# A nanobody against a Povalibacter surface antigen

A single tryptophan stands out among the leucines, phenylalanines and polar residues of the site considered here, a patch of helices, strands and loops on a surface antigen from Povalibacter. The binder is a nanobody of 118 residues. Every structure and binding effect described is a prediction, and nothing has been measured.

Target: MNTRVLLSALAMSTVLLSSGASAAGLGFLKNSPLYYFTQADMKLMNEAARAVLDAPEPHGQREWKNPKTGYSGKVESLGNFRSADGETCRKLKLWNQAKGIESESVFPVCKTEKGDWQLASGKELTKV

Starting nanobody: EVQLVESGGGLVQAGGSLRLSCAASGSTFDSLAQRWYRQAPGKQRELVASILLFDITYYVDSVKGRFTISRDNAENTLYLQMNSLKPEDTAVYYCWDLQYRNLNKDYWGQGTQVTVSS

Predicted starting complex, target first:
Amino acid sequence: MNTRVLLSALAMSTVLLSSGASAAGLGFLKNSPLYYFTQADMKLMNEAARAVLDAPEPHGQREWKNPKTGYSGKVESLGNFRSADGETCRKLKLWNQAKGIESESVFPVCKTEKGDWQLASGKELTKV
Amino acid sequence: EVQLVESGGGLVQAGGSLRLSCAASGSTFDSLAQRWYRQAPGKQRELVASILLFDITYYVDSVKGRFTISRDNAENTLYLQMNSLKPEDTAVYYCWDLQYRNLNKDYWGQGTQVTVSS
């Protein structure tokens, strides 16, 4: 069974907190690859994401795989964008899989003057 | 489960700085998101800052450039560095954690008071 899960910082928090405690609500958790990830899987995913965000090329990508679990994923930048405020932005695409379940999410992020990446949901971004 | 304890609040003059800490008893490697909220007297609790996977952050406009959210996974601790404090930052500050293995349960700290005098 392949299930795609779209992640949004605001949408994820709102949807998850408003879900009931019924058996159907718990079934949602069993359809996410993140449910199965170990600390090592999470570390590999985070390192791949940082490598793509820190890379100078606009369409960088990085695959990761944990040979102990067999879980894997891919992080890809969908190009450089500019916000109305002149910020440098990217859309970060994540694909993950575990236990025959997969998910795909896109995170728009913009870089601050201090060099940190911040979530840019709701901002109008223009491809560069 | 996870228990969260804030510290580092106190009284400070406008323009000063404070660093809040939120110690977790239990592992935070399952965190999908960690946040700081605040509640001023007579007001609704409001989001201040979030840190997500990959250290991607979010700040409300009123604190951008002055506050920095960060975490130390080895110490299971979430931080909020607050600089250039203003009287309007006076509030009880709460840390918050959402675990991806239990998406129906978020965790809250007890709160720490921050008071900024003019």

Residues are numbered sequentially along each chain, without an antibody scheme. Each candidate carries one or more swaps in the nanobody and is compared with the working design, the best so far. At the outset this is the starting sequence, which has no reliable placement on the target.

1. Y100Q, in CDR3, ranks worse than the starting design. Glutamine replaces an aromatic ring with a flexible, neutral amide, but neither version settles on the target, so there are no contacts to explain the difference. The tyrosine stays.

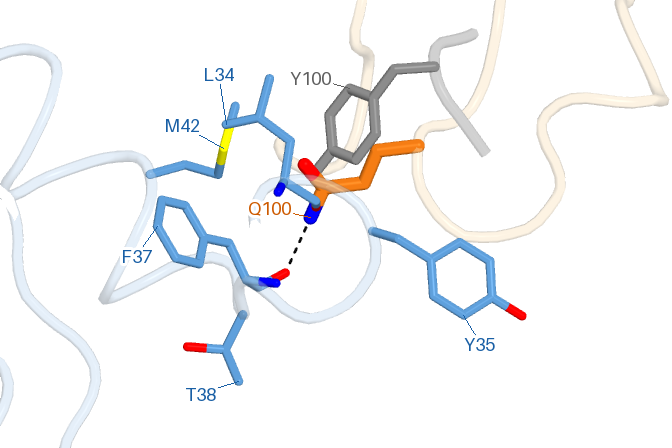
Y100Q beside target L34, Y35, F37 and M42, with the old side chain in gray, the new one in orange and target residues in blue. Each close-up shows one of several predicted models, with close polar atoms joined by dashes; the description keeps to bonds found in a majority of the models.

2. With Y100R, predicted affinity is far higher. A defined complex appears, in which the arginine hydrogen-bonds to the backbone of target L34 and F37 and lies against target M42. Arginine offers several hydrogen-bond donors at the end of a long stem, and probably reaches backbone carbonyls in a way that tyrosine and glutamine cannot. This candidate becomes the working design.

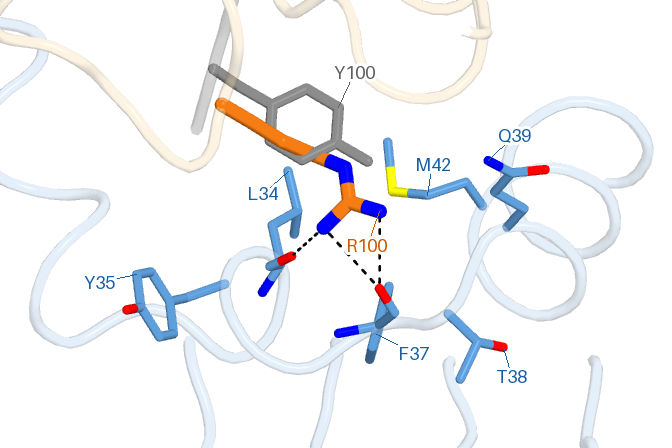
Y100R with target L34, F37 and M42.

3. F29S, in CDR1, is predicted to bind better. The phenylalanine only grazes target Q39, and the serine makes similarly faint contact with Q39 and M42. Elsewhere, binder R101 comes to rest on target Y35, while binder L32 and L98 lose their packing against target L29 and L26. A small polar residue may suit this spot better than a largely unused ring, although the contacts give no clear reason. The swap is kept.

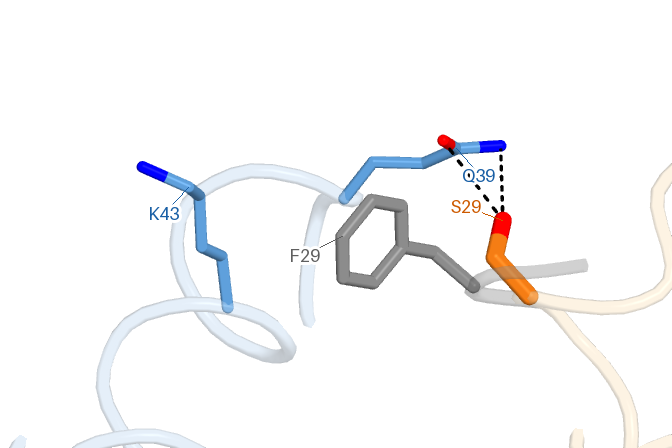
F29S near target Q39 and K43.

4. The candidate with S29Y, R100V and N104T ranks far worse. The tyrosine meets target K43 and the threonine target L26, and binder S27 and T57 pick up contacts. Valine, however, can only lean on target L34: the arginine's backbone hydrogen bonds disappear, along with its contact with target M42. Binder R101 also leaves target Y35. Losing the arginine is the likeliest cost, though the three swaps are not separated.

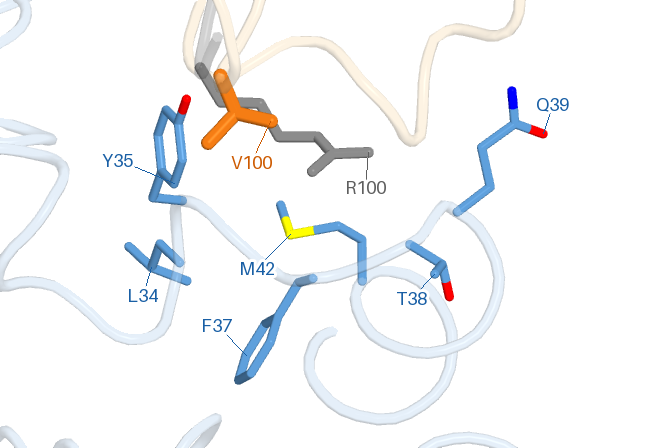
R100V with target L34, F37 and M42.

5. Predicted affinity is far lower with S27T, S29G and F54N, and the nanobody no longer has a dependable pose. The two CDR1 serines merely brush the target around Q39. In contrast, F54 of CDR2 nestles among target M45, N46, A49, L92 and L94, with its backbone hydrogen-bonded to target R50. A small polar asparagine would fill this mostly hydrophobic pocket poorly, which makes it the main suspect.

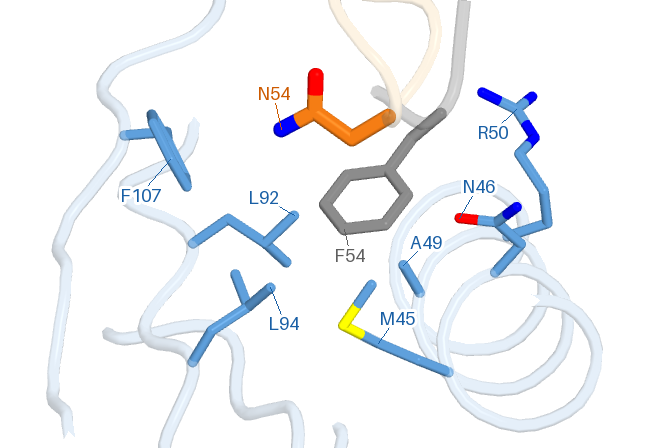
F54N, laid onto the working design's pose, among target M45, N46, A49, R50, L92 and L94.

6. Together, S29D, L52M, F54I and R100H are predicted to bind far worse. The pose shifts. Isoleucine retains target N46 and A49 but falls short of L92 and L94, methionine trades target L119 for L26, and histidine keeps the bond to the backbone of target F37 but not L34. The aspartate hardly meets target Q39. New contacts, including a salt bridge from binder D55 to target R50, do not compensate. Shorter side chains at 54 and 100 plausibly weaken both footholds.

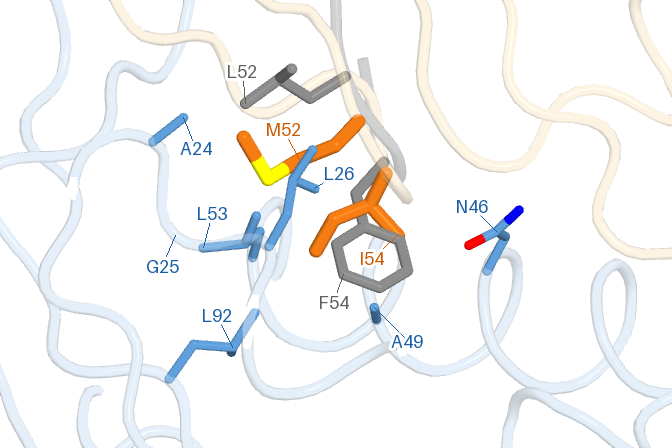
F54I and L52M with target L26, N46, A49 and L92.

7. S27W, D30S and D55V give a candidate that ranks far worse and cannot be placed with confidence. The original residues are peripheral, with S27 and D30 skimming target Q39 and D55 skimming target W117. The swaps remove two negative charges and add hydrophobic bulk, but such light contacts do not explain so large a loss.

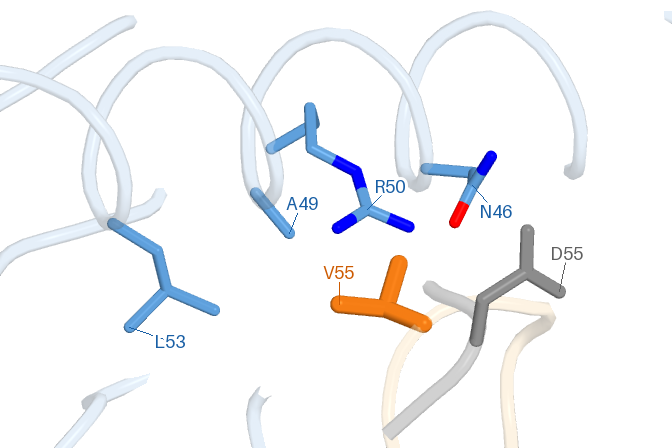
D55V near target N46, A49 and R50.

8. With D55V, R100S, L103M and N104W, the nanobody is predicted to bind far worse, and no stable arrangement emerges. Serine is presumably too short to reproduce the hydrogen bonds of binder R100. The other swaps may contribute: L103 normally sits against target F28 and L29, and tryptophan adds considerable bulk where N104 just reaches target L26.

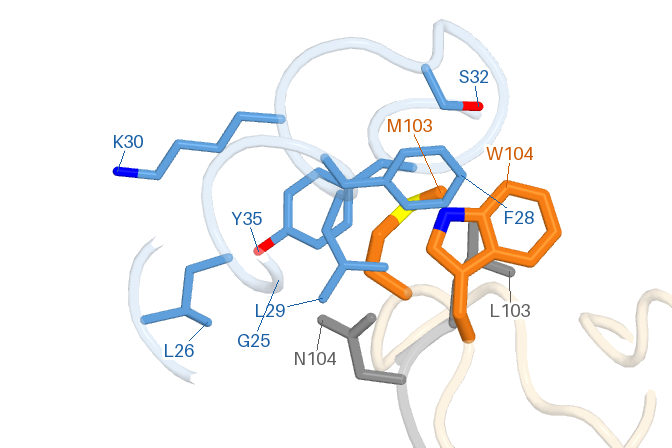
L103M and N104W, laid onto the working design's pose, beside target L26, F28, L29 and K30.

9. For Y59D, R101K and N104D, predicted affinity is higher. D104 forms a salt bridge with target K30, where the asparagine had only a glancing contact with target L26. The other two positions loosen: D59 scarcely reaches target Q118, and K101 gives up the arginine's packing on target Y35 and its bond to the backbone of F37. Meanwhile binder T57 hydrogen-bonds to target Q118, Y58 settles on target L17, and R100 adds packing against target F37. The charge pair is an attractive explanation, but it is not tested alone. All three swaps enter the working design.

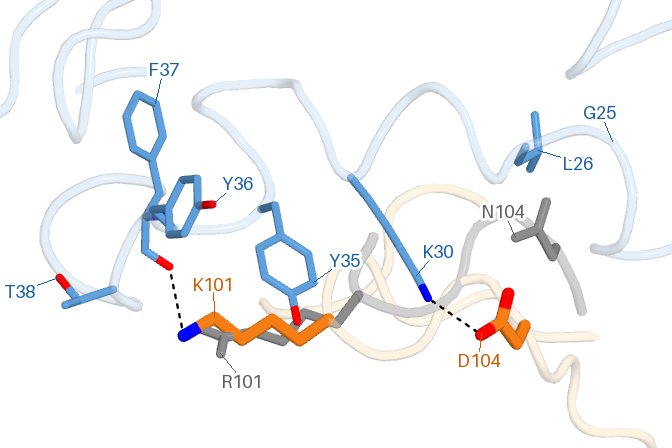
R101K and N104D with target L26, K30, Y35 and F37.

10. L52M, in CDR2, ranks far worse. Leucine fits against target L16 and L119, whereas methionine makes only marginal contact with either. Binder R100 also loses its packing on target F37, and D106 leaves target S22, although the backbone of F54 gains a bond to target N46. Since both side chains are hydrophobic, shape seems to matter here, with the branched leucine fitting better than a flexible, unbranched chain.

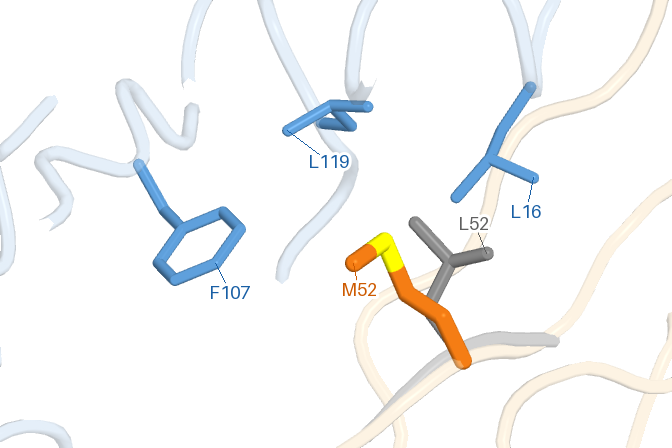
L52M with target L16, F107 and L119.

11. Combining I56G, D59E and L103M leaves predicted affinity far lower and the pose unresolved. Binder I56 covers target V109, Q118 and L119 on the strands, and glycine removes that side chain altogether while making CDR2 more flexible. This is probably the larger disturbance, but replacing L103, which rests on target L26 and L29, could also count. D59 has little contact to lose.

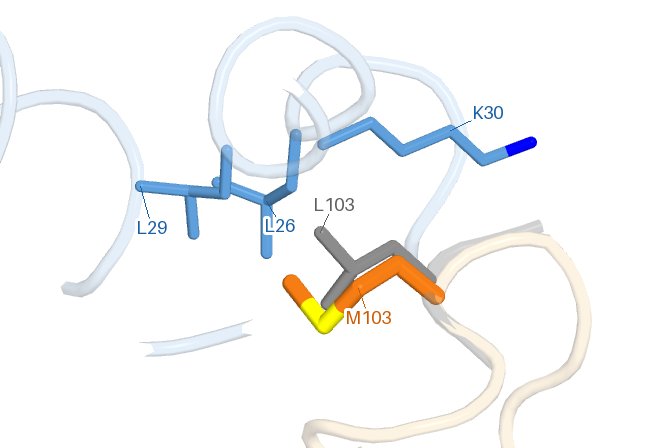
L103M, laid onto the working design's pose, beside target L26, L29 and K30.

12. D106G, in CDR3, is predicted to bind far worse. The aspartate lies against target S22, and the glycine holds no lasting contact. Binder L98 also slips from target A23, while framework T68 gains a hydrogen bond to target K114. The loss is large for so modest a contact, suggesting that the aspartate may also help hold CDR3 in shape.

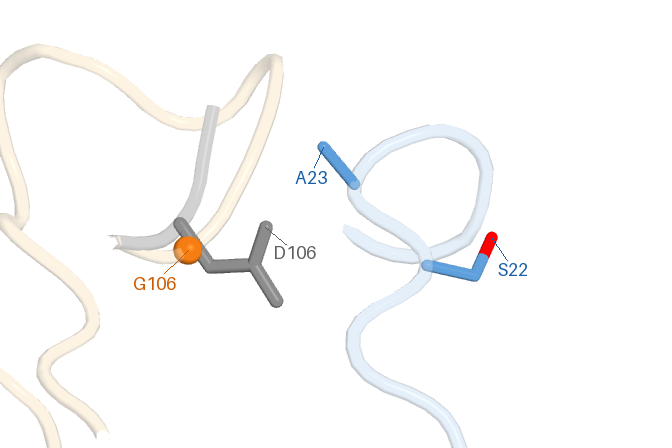
D106G beside target S22 and A23.

13. The K105Y candidate ranks worse. Neither residue at this CDR3 position touches the target consistently, yet the pose moves. Binder R35 and L52 lose their hold on target L16, and Y58 parts from target L17, with a bond from T68 to target K114 as the only gain. The effect appears indirect, so a position without contacts is not necessarily free to vary.

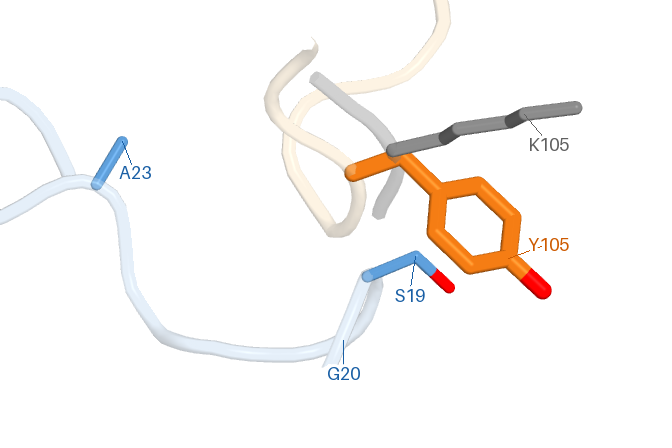
K105Y near target S19, G20 and A23.

14. Predicted affinity falls far below that of the working design with S29G, T57P, R100K and D104L, and no trustworthy pose remains. Binder T57 pairs its backbone with target W117 and L119 and hydrogen-bonds to Q118, and proline lacks both its backbone NH and its hydroxyl. Lysine keeps the charge of R100 but not its broad array of donors, and leucine cannot form a salt bridge with target K30. Any of these could be costly, and the part played by glycine at the lightly engaged position 29 is unknown.

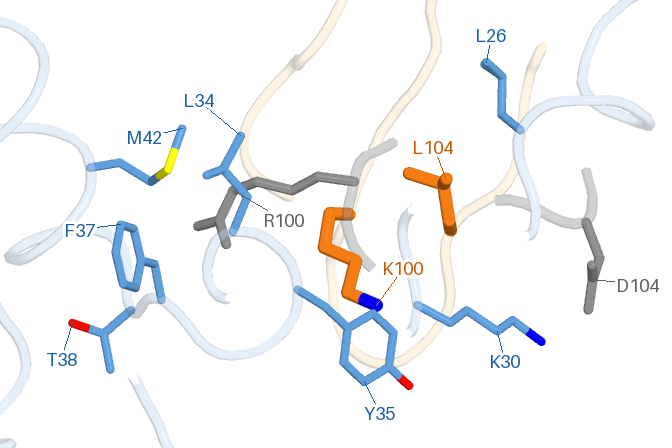
R100K and D104L, laid onto the working design's pose, with target K30, L34, F37 and M42.

15. I56Q is predicted to bind far worse, and this swap alone is enough to leave the placement uncertain. It puts a polar amide where isoleucine packs against target V109, Q118 and L119. Taken with the earlier glycine candidate, the result suggests that this surface needs a hydrophobic side chain to cover it.

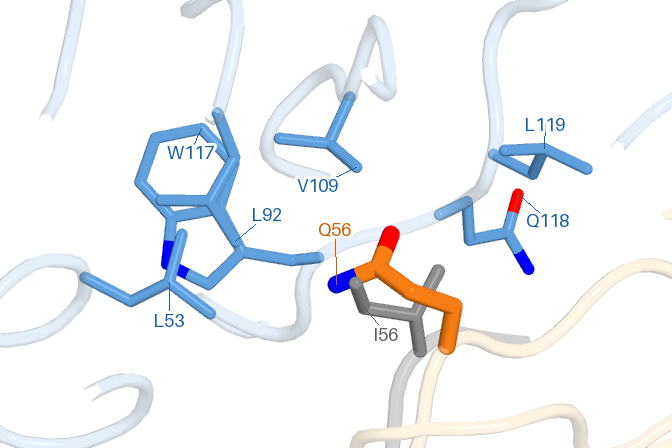
I56Q, laid onto the working design's pose, with target V109, W117, Q118 and L119.

16. A33L, I56L, L98V and L103P together rank better. Binder L33 packs against target L16, which alanine hardly reached. L56 keeps the isoleucine's partners and adds target F107 and W117. V98 preserves contact with target A23 and L26, and P103 holds target L26 and L29 while extending to K30. Binder L53 takes over target M45 from F54, and S29 and L32 close onto target Q39 and L26. Fuller hydrophobic packing probably underlies the gain, though no single swap can be credited. All four are kept.

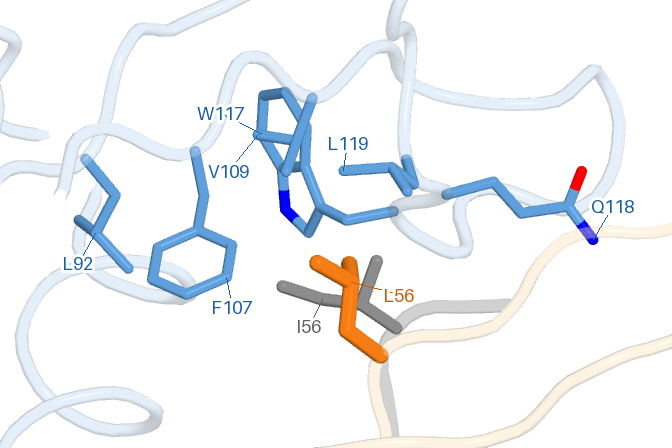
I56L with target F107, V109, W117, Q118 and L119.

Candidate 16 is the best design overall. It ranks far better than the start and has a confidently predicted interface, carrying F29S, A33L, I56L, Y59D, L98V, Y100R, R101K, L103P and N104D.

Final nanobody: EVQLVESGGGLVQAGGSLRLSCAASGSTSDSLLQRWYRQAPGKQRELVASILLFDLTYDVDSVKGRFTISRDNAENTLYLQMNSLKPEDTAVYYCWDVQRKNPDKDYWGQGTQVTVSS

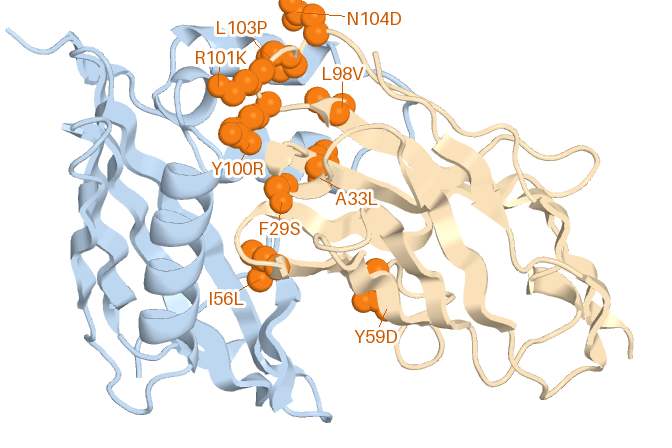
The final complex, with the target in pale blue, the nanobody in pale orange and side chains that differ from the start as orange spheres.

The predictions favor a binder that joins hydrophobic packing in CDR2 to polar anchors in CDR3. Arginine at binder position 100, bonding to the backbone of target L34 and F37, has the clearest support. In CDR2 they favor leucine at 52 against target L16, and leucine or isoleucine at 56 on the strands around target V109 and L119. With evidence only from combined swaps, they also favor phenylalanine at 54, reaching target L92 and L94, and a residue at 57 whose backbone can pair with the target's strand.

Around this core, the better-ranked designs have a small polar residue at binder position 29, leucine at 33, compact nonpolar residues at 98 and 103 over target L26, and an acid at 104 facing target K30. The predictions argue against methionine at 52, a polar side chain at 56, and shorter replacements at 54 or 100. They also favor leaving binder K105 and D106 in place, since swapping either lowers predicted affinity despite little or no direct contact.